# A nanobody interface on a GNAT family acetyltransferase

A tryptophan on a β-strand marks this site, lying beside helices that offer methionines, small alanines and several arginines. The target is an acetyltransferase (GNAT) family protein from Pseudomonadota, and the binder is a 120-residue nanobody.

Target sequence: MLQRTPLATEAMYLMMRRVFADMGYRRYEWKCDALNAPSRAAATRLGFQFEGIFRQALVYKGRNRDTAWFSIIDAEWPALQTAFEKWLAPENFDKDGQQIRRLADFR

Starting binder sequence: QVQLQESGGGLVQPGGSLRLSCAASGFTVDDSFMYWVRQAPEKGLEWVSTIMPMSDDTYYKDSVKGRFTVSRDNAKNTLYLQMNSLKPEDAAQYYCATAVDTDDELVDYRGQGTQVTVSS

Folding the sequences together gives this model.
């Protein structure tokens, strides 16, 4: 079932708010298969910065697999928090539930 | 084709336990942003738990923290939600979900859900 909603972005926002504001982390990581273009694009949209590729970081089903690494650091969180909150606000969605401005446009 | 199928719901007494399963096909659970949401009657969707890609990092809504555990089995490409100490307020339709970025928008894929009913 395909559905366009702000749910994934809201879930990530709530999680990151907990990590940075409540738990006091200095960095938070996103990692995925280097060949997973949708996951890498999602990380970038959510404000994670690309750090590099760990070549042959693990073996998966008999094949080497590279890992792409992304992160957000504590100094970045205040601006990201504001962007998430503006993006998630009801006024950023039209009558059909579609975003008026993209998350990246608030950063 | 991305597909998600939830199972394991049912009727349980307060304080009881259930384990929900989410079988995935068309993508790799380990490598994806996976989360659980729920919807009680006449209420909106509510985030419950998240597990990060290629990580053991898990996150929970405050009201379920310490009672629920999200996990995955990469060999079976399946996401789980272990629910302990269930309360009447946990009764809802539970969905597993993943999100992908398309045209600067996260698009949710979710299953049809599984019903959890908690009654005294």
């Amino acid at each position: 079932m395909l559905q366009r909603t702000p749910l994934a972005t809201e879930a990530m926002y709530l999680m990151m708010r907990r990590v940075f504001a409540d738990m006091g982390y200095r960095r938070y990581e996103w990692k995925c298969d280097a060949l997973n273009a949708p996951s890498r694009a999602a990380a970038t949209r959510l404000g994670f910065q690309f750090e590099g590729i760990f070549r042959q970081a693990l073996v998966y089903k008999g094949r080497n697999r590279d890992t792409a690494w992304f992160s957000i650091i504590d100094a970045e969180w205040p601006a990201l928090q504001t962007a998430f909150e503006k993006w998630l606000a009801p006024e950023n969605f039209d009558k059909d539930g579609q975003q008026i401005r993209r998350l990246a446009d608030f950063r | 084709q991305v597909q998600l199928q939830e199972s394991g719901g049912g009727l349980v007494q307060p304080g009881g336990s259930l384990r929900l399963s989410c079988a995935a096909s068309g993508f790799t659970v380990d490598d994806s942003f996976m989360y659980w949401v729920r919807q009680a009657p006449e209420k909106g969707l509510e985030w419950v738990s998240t597990i990060m890609p290629m990580s053991d990092d898990t996150y929970y809504k405050d009201s379920v923290k310490g009672r629920f555990t999200v996990s995955r089995d990469n060999a079976k490409n399946t996401l789980y939600l272990q629910m302990n100490s269930l309360k009447p307020e946990d009764a809802a339709q539970y969905y597993c979900a993943t999100a992908v970025d398309t045209d600067d928008e996260l698009v949710d894929y979710r299953g049809q859900g599984t019903q959890v009913t908690v009654s005294s």

Structures and effects on binding are all computed, not measured, and reflect how a predictive model judges each interface. Numbering is sequential along each chain and follows no antibody scheme. All replacements are in the binder, and each variant is built on and compared with the current lead, the best design so far.

## CDR3 and CDR2 against the helices and strands

The replacement p.Leu106Phe alters a CDR3 leucine lodged among target Ala8, Thr9, Ala42, Arg45 and Leu46. The variant's predicted affinity is higher than that of the starting design, and it becomes the current lead. Phenylalanine keeps the same neighbours, so its larger ring probably fills the space beside the small alanines more completely.

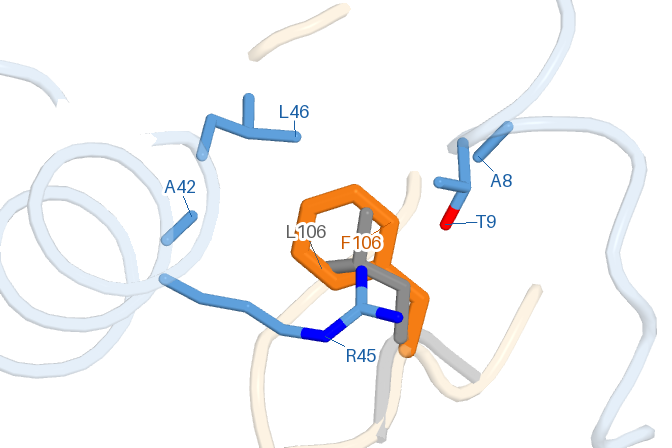
Close-up of p.Leu106Phe, with the old side chain gray, the new one orange, and target Ala8, Thr9, Ala42, Arg45 and Leu46 blue. These views use one predicted model apiece and draw its polar contacts as dashes; the text follows the consensus of the predictions, so the two can differ.

In CDR2, p.Met54Gly removes a side chain lying against target Lys31, Cys32, Arg65 and Thr67, where the binder backbone also hydrogen-bonds to Lys31. With glycine, the binder likely ranks below the current lead. Only a glancing contact with Lys31 remains, suggesting that methionine helps hold this loop against the strands.

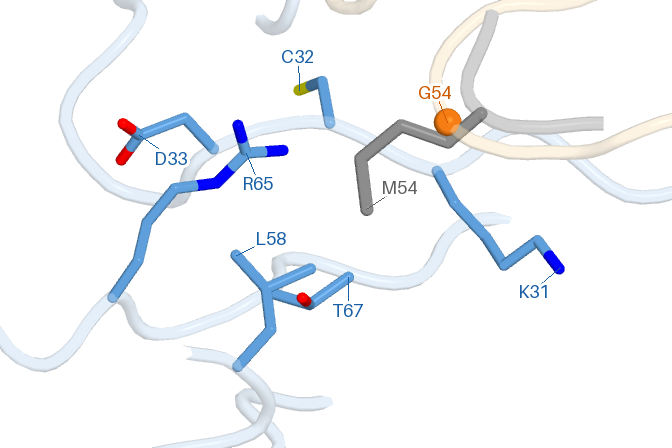
The site of p.Met54Gly, with target Lys31, Cys32, Arg65 and Thr67.

The binder is changed by p.Met52Val, at a CDR2 residue nestled among target Met12, Met15, Tyr28 and Trp30. Predicted binding is impaired. Valine only grazes Met15 and Tyr28, and is probably too short to span this hydrophobic patch.

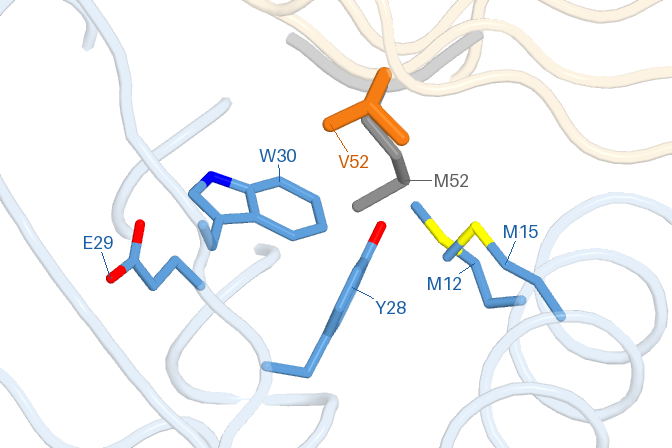
Target Met12, Met15, Tyr28 and Trp30 around p.Met52Val.

## The target's N-terminal segment and strand edge

The replacement p.Asp108Trp affects a CDR3 aspartate that pairs backbone to backbone with target Gln3 and hydrogen-bonds to Thr5. Modelled affinity is lower than for the current lead. Tryptophan preserves the pairing and rests against target Gln3, Thr5, Leu7 and Ala8, but the added packing apparently does not repay the lost bond to Thr5.

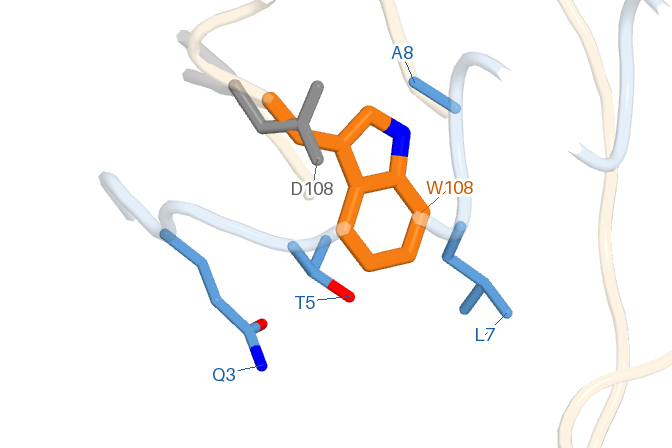
Close-up of p.Asp108Trp beside target Gln3, Thr5, Leu7 and Ala8.

In p.Met54Trp, a bulky ring replaces the methionine that meets target Lys31, Cys32, Arg65 and Thr67. The binder is expected to rank below the current lead. Packing shifts from Lys31 to target Asp33, the backbone bond to Lys31 disappears, and binder Asp30 loses its salt bridge to Arg65. The rigid ring may disturb the fit of the neighbouring loops.

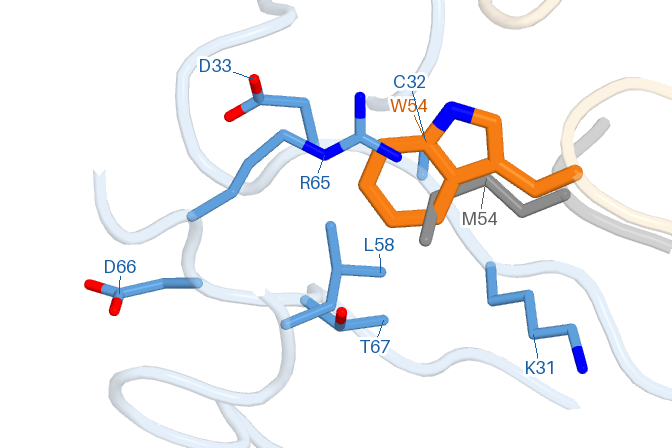
The site of p.Met54Trp, with target Lys31, Cys32, Asp33, Arg65 and Thr67.

The pair p.Met54Asp and p.Val107Ile changes that same methionine and a CDR3 valine touching target Leu2 and Arg4. What follows is an impairment of predicted binding. Ile107 keeps the valine's partners, while Asp54 forms a salt bridge with target Arg65 and hydrogen bonds to Asn36 and the Asp33 backbone. Lost contact with target Lys31 and Thr67 may outweigh these gains, although the two replacements are not separated.

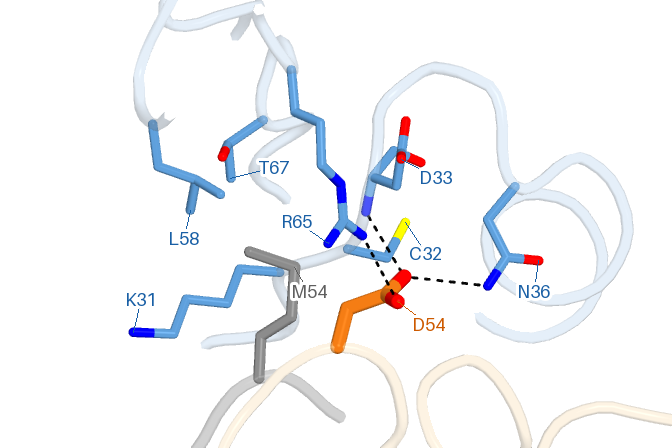
Target Lys31, Asp33, Asn36, Arg65 and Thr67 around p.Met54Asp.

In CDR1, p.Asp31Trp replaces an aspartate that touches target Cys32 and hydrogen-bonds to Asn36, Ser39 and the Asp33 backbone, despite the like charge of Asp33. Predicted affinity is far lower than for the current lead. The complex cannot be modelled reliably, so new contacts are unknown, but a large ring plausibly disrupts this compact polar network.

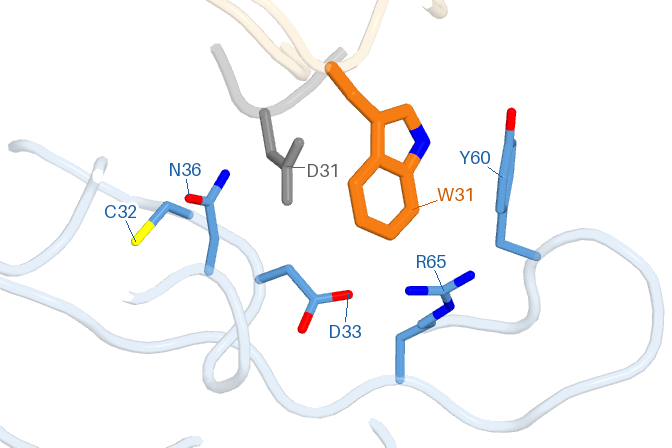
Close-up of p.Asp31Trp beside target Cys32, Asp33 and Asn36.

## The acidic residues of CDR3 and CDR1

The replacements p.Asp104Thr and p.Glu105Tyr remove adjacent CDR3 charges. Asp104 touches target Arg102 and holds Arg45 through a salt bridge and a backbone hydrogen bond, while Glu105 touches target Gln99 and pairs with Arg4. With both changes, the binder likely ranks below the current lead. Thr104 retains Arg102 and redirects its backbone bond to Gln99, and Tyr105 lies against Arg4 and Gln99. The loss of both salt bridges is a plausible cause, though neither replacement can be singled out.

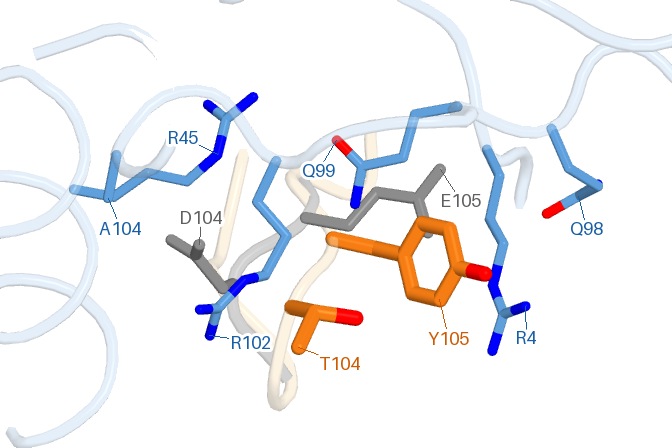
The sites of p.Asp104Thr and p.Glu105Tyr, with target Arg4, Arg45, Gln99 and Arg102.

The binder is changed by p.Asp31Tyr and p.Tyr109Lys, at the aspartate bonded to target Asp33, Asn36 and Ser39 and at a CDR3 tyrosine resting on target Leu2. Computed binding is severely impaired, and no dependable binding geometry emerges. This echoes p.Asp31Trp and suggests that aromatic rings fit poorly there, although the lysine may contribute.

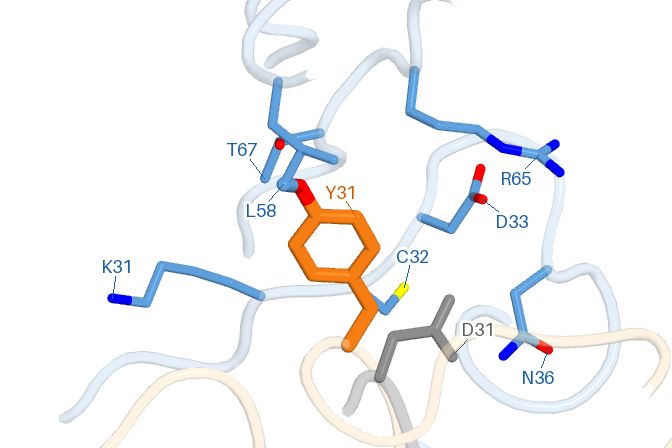
Target Cys32, Asp33 and Asn36 around p.Asp31Tyr.

Variant p.Asp104Trp changes only the aspartate that engages target Arg45 and Arg102. Its expected affinity is lower than that of the current lead. Tryptophan leans on target Gln99 and Arg102 but gives up Arg45 entirely, which probably explains the decline.

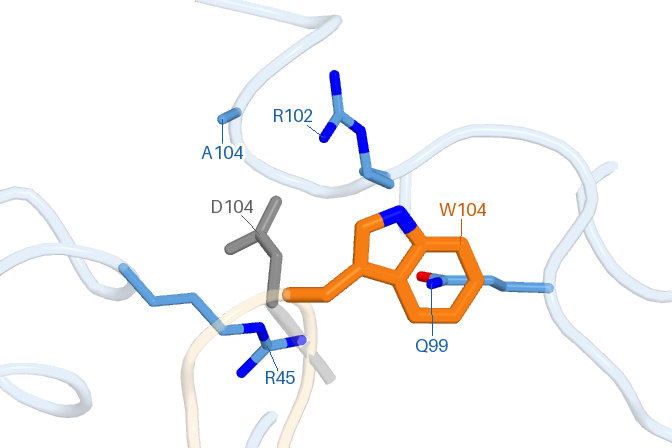
Close-up of p.Asp104Trp beside target Arg45, Gln99 and Arg102.

The neighbouring replacement p.Asp103Leu removes an aspartate tied to target Arg102 by a salt bridge and a backbone hydrogen bond. With leucine, the binder likely ranks below the current lead, which still carries only p.Leu106Phe. Leu103 meets target Ala41 instead, and binder Asp104 loses its backbone bond to target Arg45. A small hydrophobic contact seems a poor exchange for these links to the arginines.

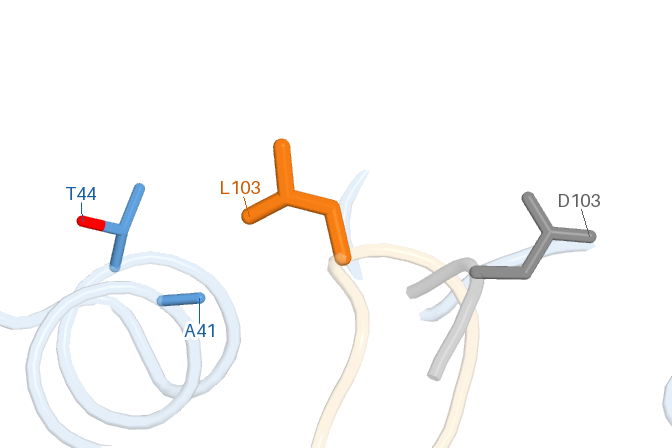
The site of p.Asp103Leu, with the old binder laid onto the new pose beside target Ala41 and Thr44.

## The base of CDR3 and the loop tips

The pair p.Val107Ile and p.Asp108Asn alters the valine against target Leu2 and Arg4 and the aspartate bonded to target Gln3 and Thr5. Predicted binding is enhanced, and both replacements enter the current lead. Ile107 touches only Arg4, whereas Asn108 pairs its backbone with Leu2 and Gln3 and also hydrogen-bonds to the backbones of Gln3 and Thr5. Unlike a carboxylate, an amide can donate hydrogen bonds, which may suit this exposed main chain, but the credit belongs to the pair.

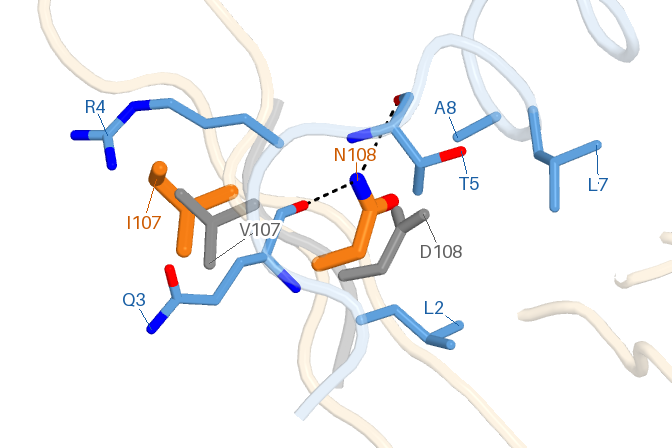
Target Leu2, Gln3, Arg4 and Thr5 around p.Val107Ile and p.Asp108Asn.

Variant p.Met54Gln with p.Asp104Glu replaces the methionine on target Lys31, Cys32 and Thr67 and the aspartate contacting target Arg45, Arg102 and Ala104. Its predicted affinity is far lower than that of the current lead. The binder cannot be placed with confidence, so no contacts explain the drop or assign it to either change. Keeping a similar size at one position and the same charge at the other appears insufficient.

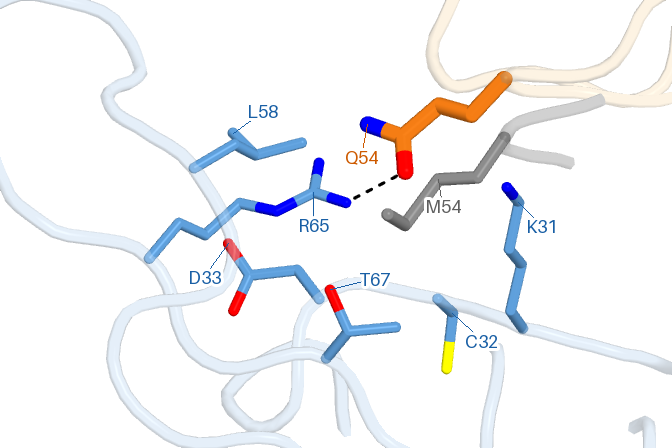
Close-up of p.Met54Gln beside target Lys31, Cys32 and Thr67.

## The helical faces

In CDR2, p.Tyr59Asn shortens a residue lying across target Met15, Arg18, Val19 and Tyr28. With asparagine, the binder likely ranks above the current lead, and the replacement is kept. Asn59 stays against Met15 and Arg18 and hydrogen-bonds to the backbone of target Leu14, while binder Phe33 gains contact with target Ala11. A smaller side chain may let the binder settle better against this helix.

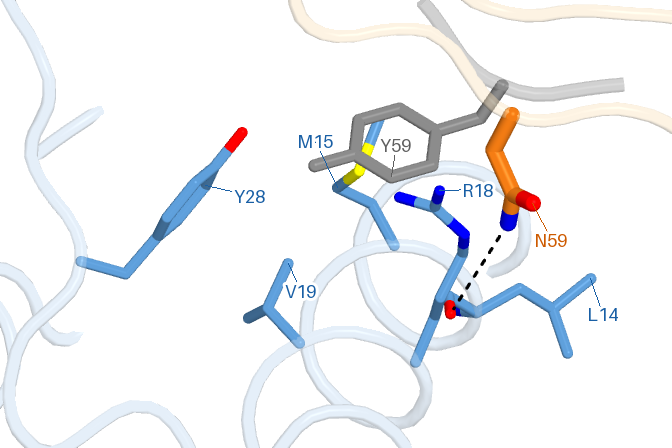
The site of p.Tyr59Asn, with target Leu14, Met15, Arg18, Val19 and Tyr28.

The binder is changed by p.Asp104Ile, where the aspartate now touches target Arg102 and bonds through its backbone to Arg45. Modelled binding is impaired. Isoleucine finds no lasting partner, and binder Asp101 also loses contact with Arg45. As with threonine and tryptophan, the backbone bond to Arg45 disappears, suggesting that aspartate supports the local loop shape.

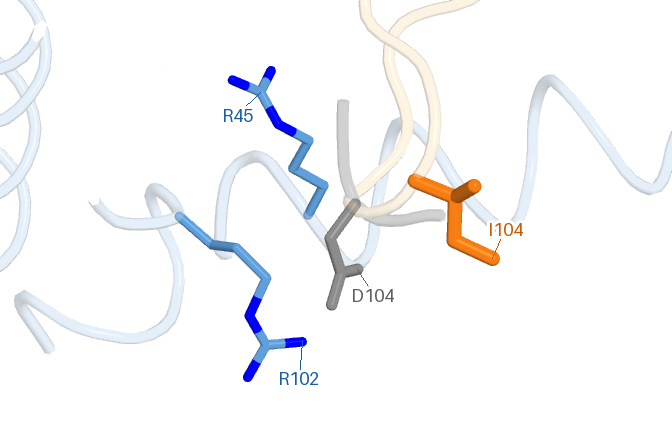
Target Arg45 and Arg102 beside p.Asp104Ile.

The replacements p.Phe33Leu and p.Asn59Leu change a CDR1 ring on target Ala8, Ala11 and Met12 and the asparagine beside target Leu14, Met15 and Arg18. Predicted affinity is higher than for the current lead, and both are kept. Leu33 sits against target Met12 and Trp30, while Leu59 trades the hydrogen bond for packing against Leu14 and retains Met15 and Arg18. Medium-sized aliphatic side chains may fit this largely hydrophobic surface better, though their separate contributions are unknown.

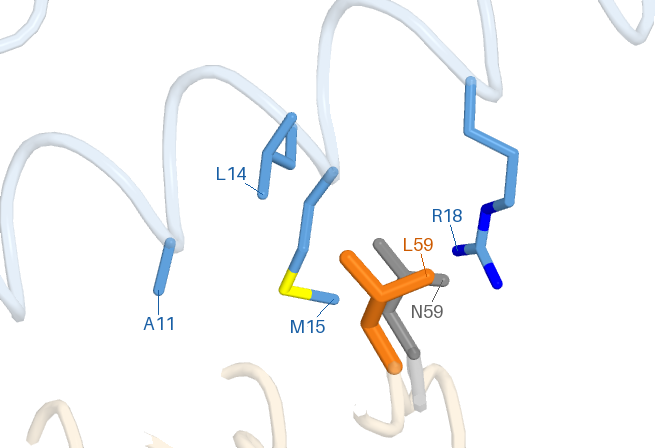
Close-up of p.Asn59Leu beside target Ala11, Leu14, Met15 and Arg18.

## The whole interface

The best design overall carries p.Phe33Leu, p.Tyr59Leu (by way of asparagine), p.Leu106Phe, p.Val107Ile and p.Asp108Asn. It is predicted to bind far better than the starting design, and its interface is modelled with confidence.

Final binder sequence: QVQLQESGGGLVQPGGSLRLSCAASGFTVDDSLMYWVRQAPEKGLEWVSTIMPMSDDTLYKDSVKGRFTVSRDNAKNTLYLQMNSLKPEDAAQYYCATAVDTDDEFINYRGQGTQVTVSS

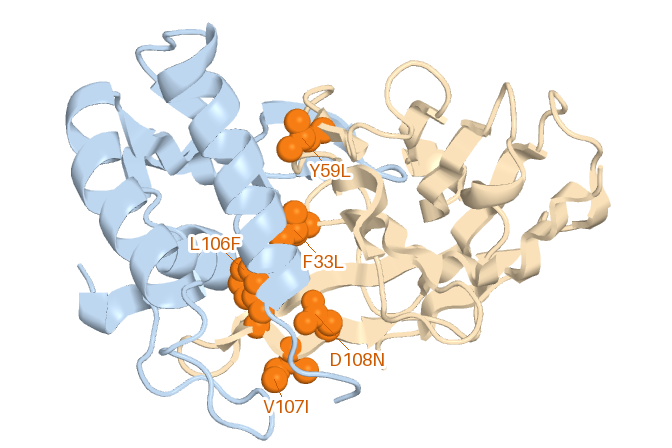
The whole final complex, with the target pale blue, the binder pale orange and side chains that differ from the start as orange spheres.

The predictions favor a hydrophobic centre with carefully sized side chains. Binder Phe106 supplies a ring between target Ala8, Ala42 and Leu46, while flexible methionines at binder positions 52 and 54 reach the target's Met12, Met15 and Tyr28 patch and its Lys31 strand, respectively. Leucines at binder positions 33 and 59 are favored together, and position 59 appears to prefer something smaller than tyrosine.

Around this centre, the predictions favor specific polar partners: binder Asp31 beside target Asn36, binder Asp103, Asp104 and probably Glu105 facing the target's arginines, and binder Ile107 with Asn108 along the target's N-terminal segment. They argue against aromatic rings at binder position 31, tryptophan at 54, 104 or 108, shortening either methionine, and exchanging the aspartates at 103 and 104 for hydrophobic residues.